A binder for this site on a PemK-like, MazF-like toxin, from a type II toxin-antitoxin system of Halobacteria, faces a mixed chemical problem. Aromatic side chains on the target's strands lie among acidic residues, and covering a greasy surface can mean stripping water from a nearby charge. All structures and changes in binding here came from computer prediction, and none was measured at the bench.

The target sequence: MTRGQLPNRIRRGDVVWVEDPFGFDASDGTDDPDDHPYVIISTDAHPFHGTEYLAMLITTTERDEAIGVQDTDWEYGSLSKPSYISPWTVVTVKDSALFGYQGQLEPIVVDTAVEQLPPYVGL

The starting nanobody, numbered sequentially rather than by an antibody scheme: QVQLQESGGGLVQAGGSLRLSCAASGSDISNDVVGWYRQAPGKQRELVAVIQDWWIRYADSVKGRFTISRDNAKNTVYLQMDSLRPEDTAVYYCNAFVPGENPERYWGQGTQVTVSS

Predicted structure:
Amino acid sequence: MTRGQLPNRIRRGDVVWVEDPFGFDASDGTDDPDDHPYVIISTDAHPFHGTEYLAMLITTTERDEAIGVQDTDWEYGSLSKPSYISPWTVVTVKDSALFGYQGQLEPIVVDTAVEQLPPYVGL
Amino acid sequence: QVQLQESGGGLVQAGGSLRLSCAASGSDISNDVVGWYRQAPGKQRELVAVIQDWWIRYADSVKGRFTISRDNAKNTVYLQMDSLRPEDTAVYYCNAFVPGENPERYWGQGTQVTVSS
Repeated sequence: MTRGQLPNRIRRGDVVWVEDPFGFDASDGTDDPDDHPYVIISTDAHPFHGTEYLAMLITTTERDEAIGVQDTDWEYGSLSKPSYISPWTVVTVKDSALFGYQGQLEPIVVDTAVEQLPPYVGL
Repeated sequence: QVQLQESGGGLVQAGGSLRLSCAASGSDISNDVVGWYRQAPGKQRELVAVIQDWWIRYADSVKGRFTISRDNAKNTVYLQMDSLRPEDTAVYYCNAFVPGENPERYWGQGTQVTVSS
């Protein structure tokens, strides 16, 4: 079976590439946050699921607070550089801004990342 | 370094059809994400269609009328545009993107599509 067997349905754990919502005139190649992958953390309980999702940024920057993504953490797909989920960087991504699919992370690593968020918001 | 060349744009009557081509040179794009984008005067660029292996997505405004496809032997991606409407008038751009550790986007120069009523 090919990568991403679910036909266009986005689900928790999917790692995707997202367009910069400020569009075509953004600085090309010099300050480029729209070229980072994001892991989807929301479920179909999201009130706008299918149109919008909550996601966490993935970078190559190692930090004690970040959740390292190991090769064994992928259900399918991969990133070849050491990659880290940033639980403090939560964004809404629009379905219309998705332009690439990287794979899907196993639930346990997504759970680990999401479990870091409550202290950041006072819980 | 990949270079993308769009062709197939032009003037067409409403209800007509056009087929855009995005031919790549300099590198094989068969494993890349390839997308068609459009920008109408006074509007922001929008994603029209994207193909990544079996993963194909369309903007709601073109679903059922446009079809993206890939011919890896020719290193070319197509956008078949049927049932064209005046609101499809825009410059159409091809983009190739390599997801993963070295995310690079490559843009073509654009091709004008004008749909007259």

In the starting model, the binder's CDR2 laid W55 across target F99, G100 and Y101, and its R57 paired with target D95. From CDR3, F97 rested against target W17 and F99, while R105 formed a salt bridge with target E19. Each mutant was built on the best design so far, the parent. Mutations always refer to the binder.

The CDR3 mutant P99->Q/N102->Y/E104->K outperformed the starting design in silico and became the parent. Where proline had only grazed target W17 and Q102, the glutamine hydrogen-bonded to Q102, although the binder's G100 lost its backbone bond to that residue. The new tyrosine brushed target K81, and position 104 stayed out of steady contact. Binder R105 also gained a salt bridge to target D35. The new polar contacts may explain the gain, but no single mutation can be credited.

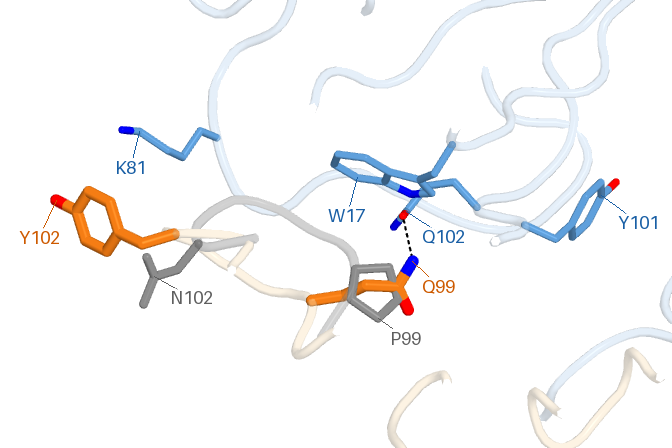
P99->Q and N102->Y near target W17, K81 and Q102, with old side chains in gray, new ones in orange and target residues in blue. Throughout, dashed lines are the polar contacts of just the one model drawn; the description keeps to bonds found in a majority of the models.

W55->M/E101->D/R105->N was predicted to be strongly deleterious, and the model could not place it with confidence. In the parent, CDR2's W55 covered target L6, I10, L98, G100 and Y101, and CDR3's R105 bridged target E19 and D35. Methionine lacks a broad ring and asparagine lacks a charge, so both patches probably suffered. The aspartate also shortened a side chain that had leaned on target K81.

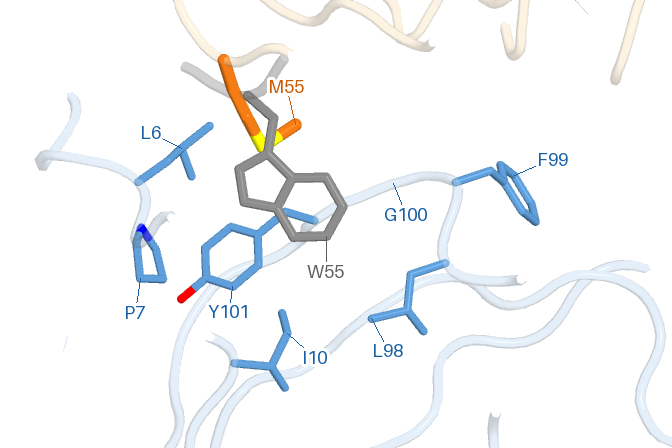
W55->M overlaid on the parent's pose, near target L6, I10, L98 and Y101.

For D53->Y/W54->E/R57->A/R105->L, the predicted effect was sharply negative, with no reliable pose. Removing the arginines left nothing to pair with target D95 on the CDR2 side, or E19 and D35 on the CDR3 side. A glutamate also replaced the tryptophan that had rested on target L6. Losing positive charge while facing an acidic surface is a plausible cause.

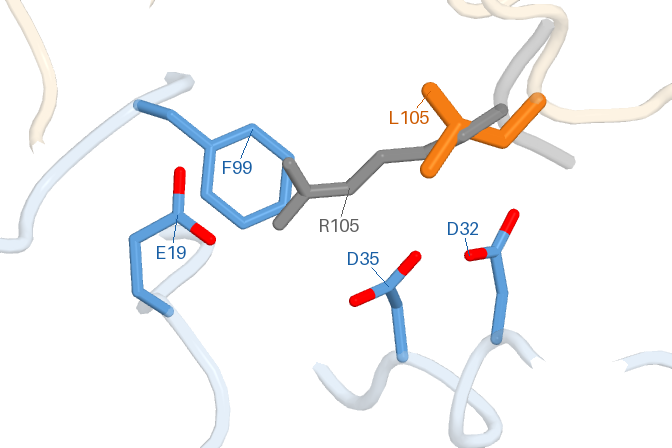
R105->L overlaid on the parent's pose, near target E19, D35 and F99.

V33->I/W54->E/W55->V/F97->K was far less likely to bind, by the model, which settled on no convincing complex. The mutant gave up both CDR2 tryptophans and put a lysine where CDR3's phenylalanine had met target W17 and F99. Burying a charge is costly, and little aromatic surface remained to compensate.

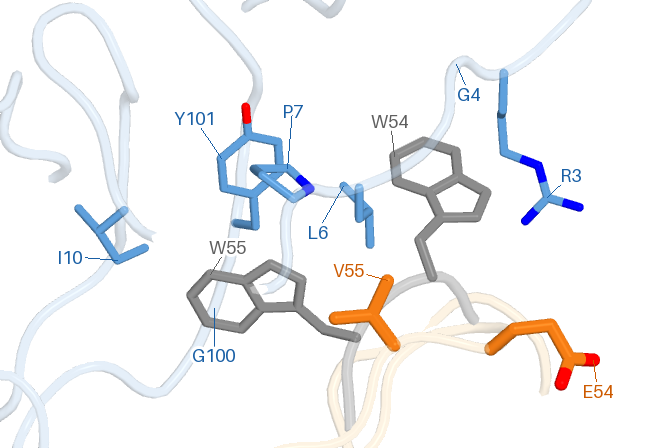
W55->V and W54->E overlaid on the parent's pose, near target L6, P7, I10 and Y101.

V33->P/D53->G/W55->F/P103->V was predicted to be beneficial, and all four mutations were carried into the new parent. In CDR1, proline sat against target G100, which valine had only skimmed. The phenylalanine gave up tryptophan's contacts with target L6, P7 and I10 and lay along L98 through Y101. Glycine dropped a faint contact with target R3, while valine took over from proline against target W17. Binder R57 now nestled against target D95 as well. A snugger fit along the strand may be the reason, though the mutations were not tested separately.

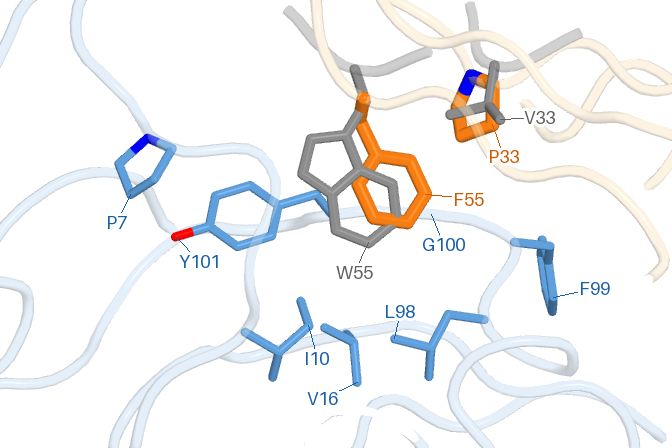
W55->F and V33->P beside target L98, F99, G100 and Y101.

V50->S/F97->I/Y102->W/R105->P underperformed badly in silico and yielded no trustworthy pose. Binder V50, F97 and R105 had all pressed on target F99, so this mutant probably uncovered that ring while also removing the salt bridges to target E19 and D35. The replaced tyrosine had hardly touched the target.

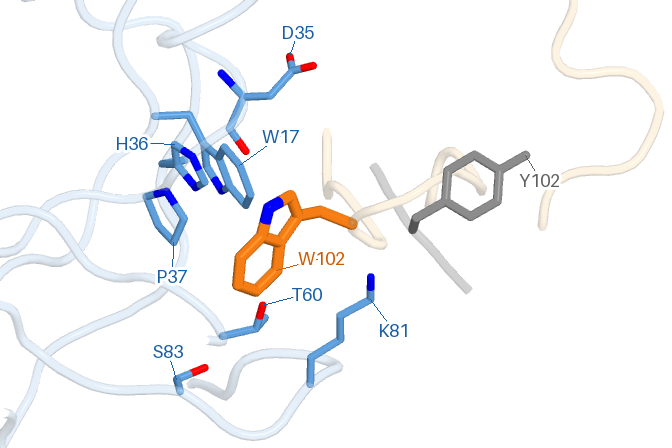
Y102->W with target W17, D35, P37 and K81.

The predicted effect of P33->I/G53->E/F55->W/Q99->G was negative, and the pose shifted. The tryptophan reached target L6 and the backbone of P7 again, the glutamate met L6, and the isoleucine touched F99 and G100. Against that, glycine could not keep glutamine's hydrogen bond to target Q102, and the binder's W54 and R57 lost their packing on target Y101 and D95, respectively. New contacts, including backbone bonds from CDR3, apparently did not repay those losses.

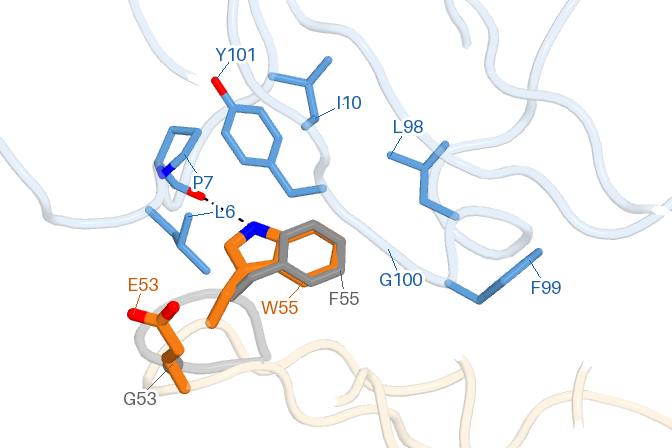
F55->W and G53->E near target L6, P7 and Y101.

By the model, F55->Y/F97->V/G100->Y was much less likely to bind and had no dependable pose. The first mutation added only a hydroxyl, but the valine removed the ring lying against target W17 and F99. The binder's G100 had bonded to target S80 through its backbone, and a bulky residue there may have disturbed that turn of CDR3.

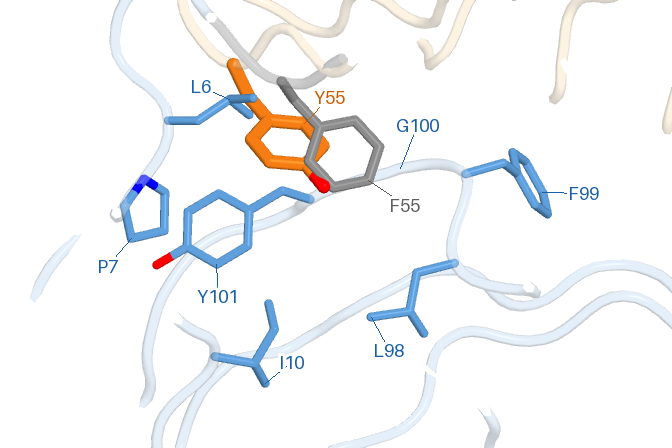
F55->Y near target L98, F99, G100 and Y101.

V50->W/G53->N/Q99->R fell far below the parent in silico, and its placement was uncertain. The small CDR2 valine had fitted against target F99, where tryptophan may be too large. Arginine also replaced the glutamine bonded to target Q102, while the glycine had made no steady contact.

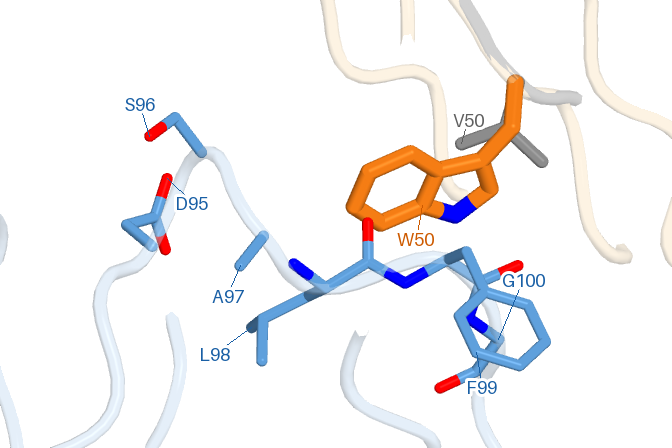
V50->W overlaid on the parent's pose, near target L98, F99 and G100.

F55->W/I56->T/Y102->F was predicted to be deleterious. The tryptophan kept the contacts with target L98 through Y101 and added a hydrogen bond to the backbone of P7, but its binder neighbor W54 again came off target Y101. The threonine, like the isoleucine, only grazed target N8, and the CDR3 phenylalanine lost a faint contact with target K81. Both returns to tryptophan at 55 thus accompanied the same loss, suggesting that the smaller ring lets W54 sit better.

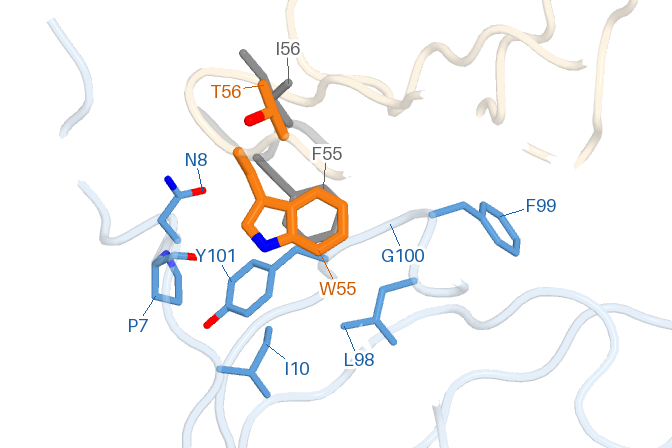
F55->W and I56->T near target P7, N8 and Y101.

With P33->L/I56->P/Y102->R, the predicted effect was strongly negative and no credible complex emerged. Only the original proline had made firm contact, on target G100, so the contacts explain little. A new proline might have distorted CDR2, or arginine might have been repelled by target K81.

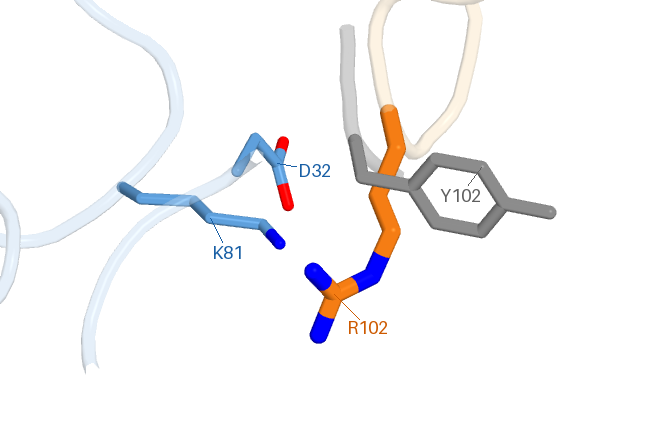
Y102->R overlaid on the parent's pose, near target D32 and K81.

The model rated V50->K/F55->H/G100->P far less likely to bind and could not dock it confidently. Lysine and histidine brought polar groups to CDR2 positions that had covered target F99, which probably suits that hydrophobic patch poorly. Proline, with its restricted backbone and no amide hydrogen, could also have broken CDR3's bond to target S80.

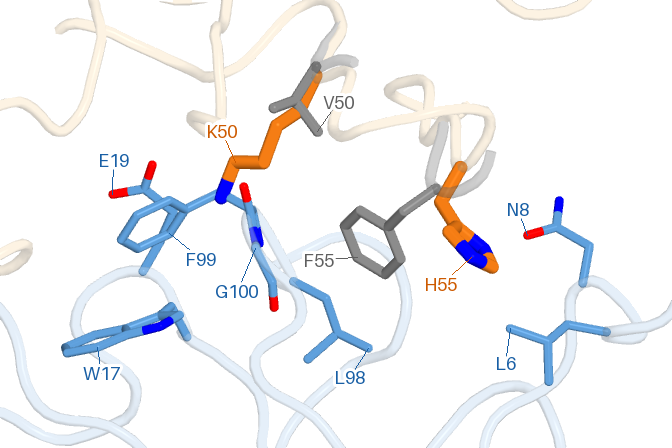
F55->H and V50->K overlaid on the parent's pose, near target W17, E19 and F99.

F55->L/I56->L/Y102->L/R105->D underperformed by a wide margin in silico, without a well-defined pose. Aspartate put a negative charge where arginine had paired with target E19 and D35, likely turning attraction into repulsion. The leucine at 55 also lacked the flat face that had lain along the target strand. The other two positions had made only glancing contact.

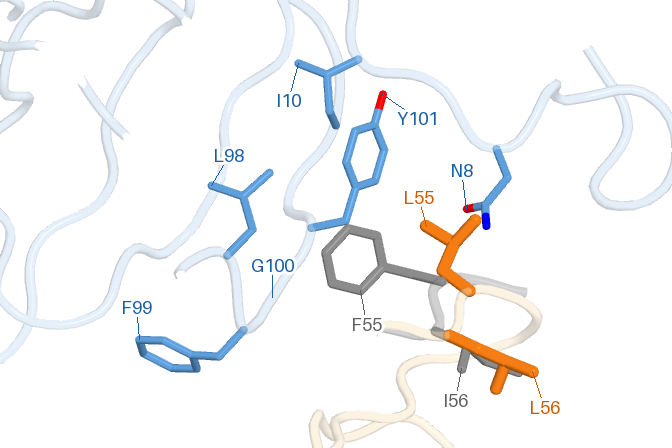
F55->L and I56->L overlaid on the parent's pose, near target N8, L98 and Y101.

A large negative effect was predicted for V50->N/W54->F/G100->E/E101->D, whose pose was unresolved. Asparagine made a contact with target F99 polar, and phenylalanine shrank the ring that had spanned target L6 and Y101. The CDR3 mutations altered residues whose backbones had bonded to target S80 and K81. Any of these could have contributed.

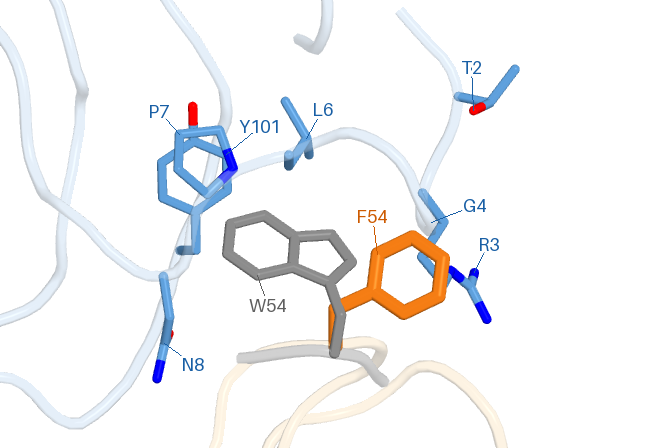
W54->F overlaid on the parent's pose, near target L6, P7 and Y101.

F55->I/I56->F/R57->S/R105->L was predicted to be severely deleterious, with no convincing placement. Serine is too short and uncharged to replace R57, which had hydrogen-bonded to target N8 and paired with D95. The CDR3 salt bridges and the ring at 55 went too, so the mutant probably lost several anchors at once.

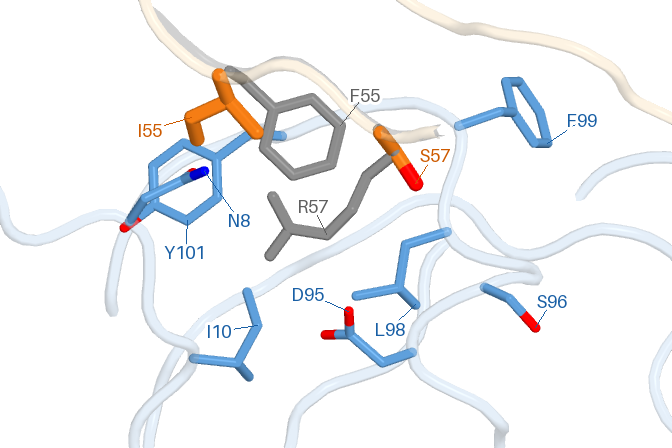
F55->I and R57->S overlaid on the parent's pose, near target N8, D95 and F99.

W54->Q/R57->L/R105->V came out much less likely to bind, and the model found no pose it could support. The binder's F55 and F97 remained, but hydrophobic side chains replaced the partners of target D95, E19 and D35, and glutamine replaced the ring on target L6 and Y101. The two phenylalanines were apparently not enough by themselves.

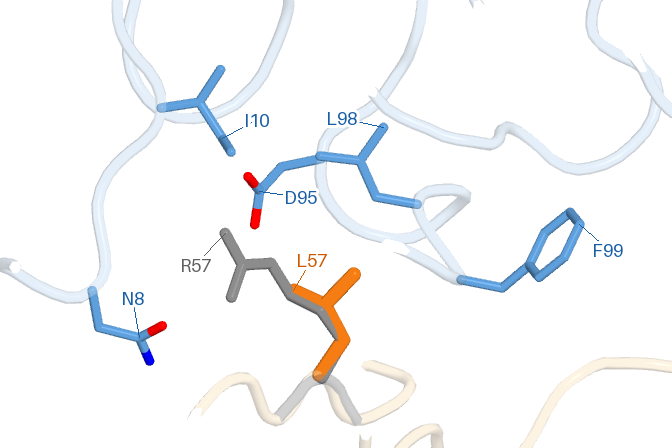
R57->L overlaid on the parent's pose, near target N8, I10 and D95.

In silico, W54->Y/F55->R/F97->I greatly underperformed the parent and lacked a reliable pose. Here the binder's R57 and R105 stayed, while the phenylalanines flanking target F99 gave way to a charged side chain and a smaller, branched one. The salt bridges seem to need that aromatic packing alongside them.

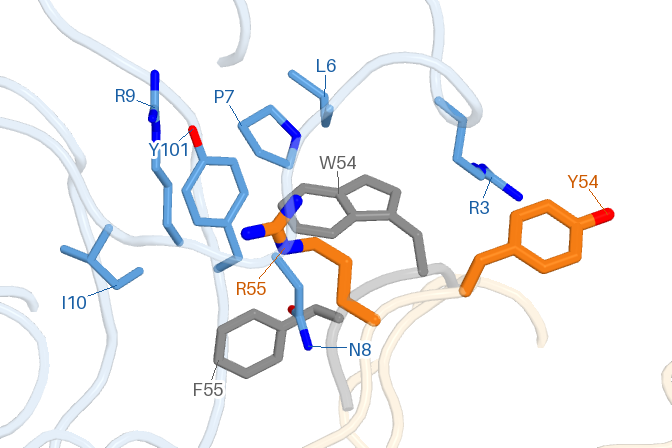
F55->R and W54->Y overlaid on the parent's pose, near target L6, I10 and Y101.

P33->V/Q99->S/Y102->E had a strongly negative predicted effect, and the model could not position it with confidence. Valine had previously touched target G100 only lightly, and serine may be too short to reach target Q102. Yet the starting design had a pose with valine at 33 and no glutamine at 99, and the tyrosine was peripheral, so the contacts do not account for so large a drop.

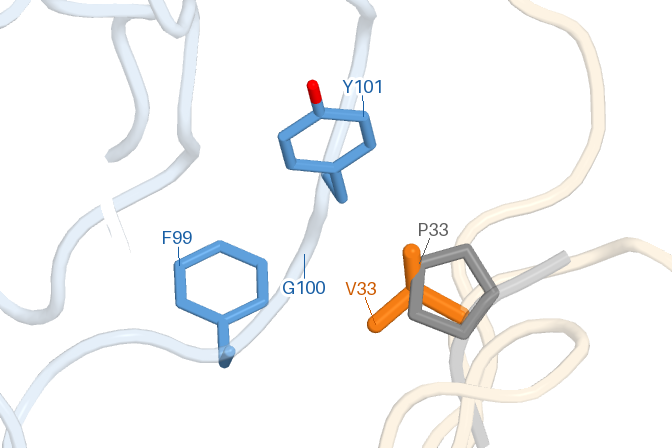
P33->V overlaid on the parent's pose, near target F99, G100 and Y101.

The best design overall combined P99->Q/N102->Y/E104->K with V33->P/D53->G/W55->F/P103->V. It far outperformed the start in silico, although its predicted interface was only moderately confident.

Its sequence: QVQLQESGGGLVQAGGSLRLSCAASGSDISNDPVGWYRQAPGKQRELVAVIQGWFIRYADSVKGRFTISRDNAKNTVYLQMDSLRPEDTAVYYCNAFVQGEYVKRYWGQGTQVTVSS

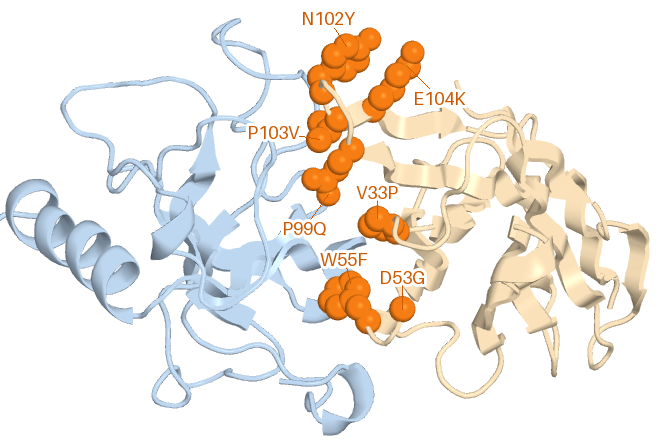
The final complex, with the target in pale blue, the binder in pale orange and side chains that differ from the start as orange spheres.

For this target, the predictions favor a hydrophobic center with positive charges on its flanks. On the binder, that means phenylalanine at 55 along target L98 through Y101, tryptophan at 54 against L6 and Y101, and phenylalanine at 97 against W17 and F99. Compact P33, V50 and V103 fill in around them. Arginine is favored at 57 for target D95 and at 105 for target E19 and D35. Hydrogen bonds complete the interface, from binder Y37 to target E19, binder Q52 to the backbone of target Y101, binder Q99 to target Q102, and the backbone of binder G100 and E101 to target S80 and K81.

The predictions disfavor removing or reversing the arginines' charges, putting polar groups against target F99, giving up the aromatic rings, and replacing the binder's glycine at 100. Because every mutant carried several mutations, these preferences are inferred from combinations, and none was established for one position alone.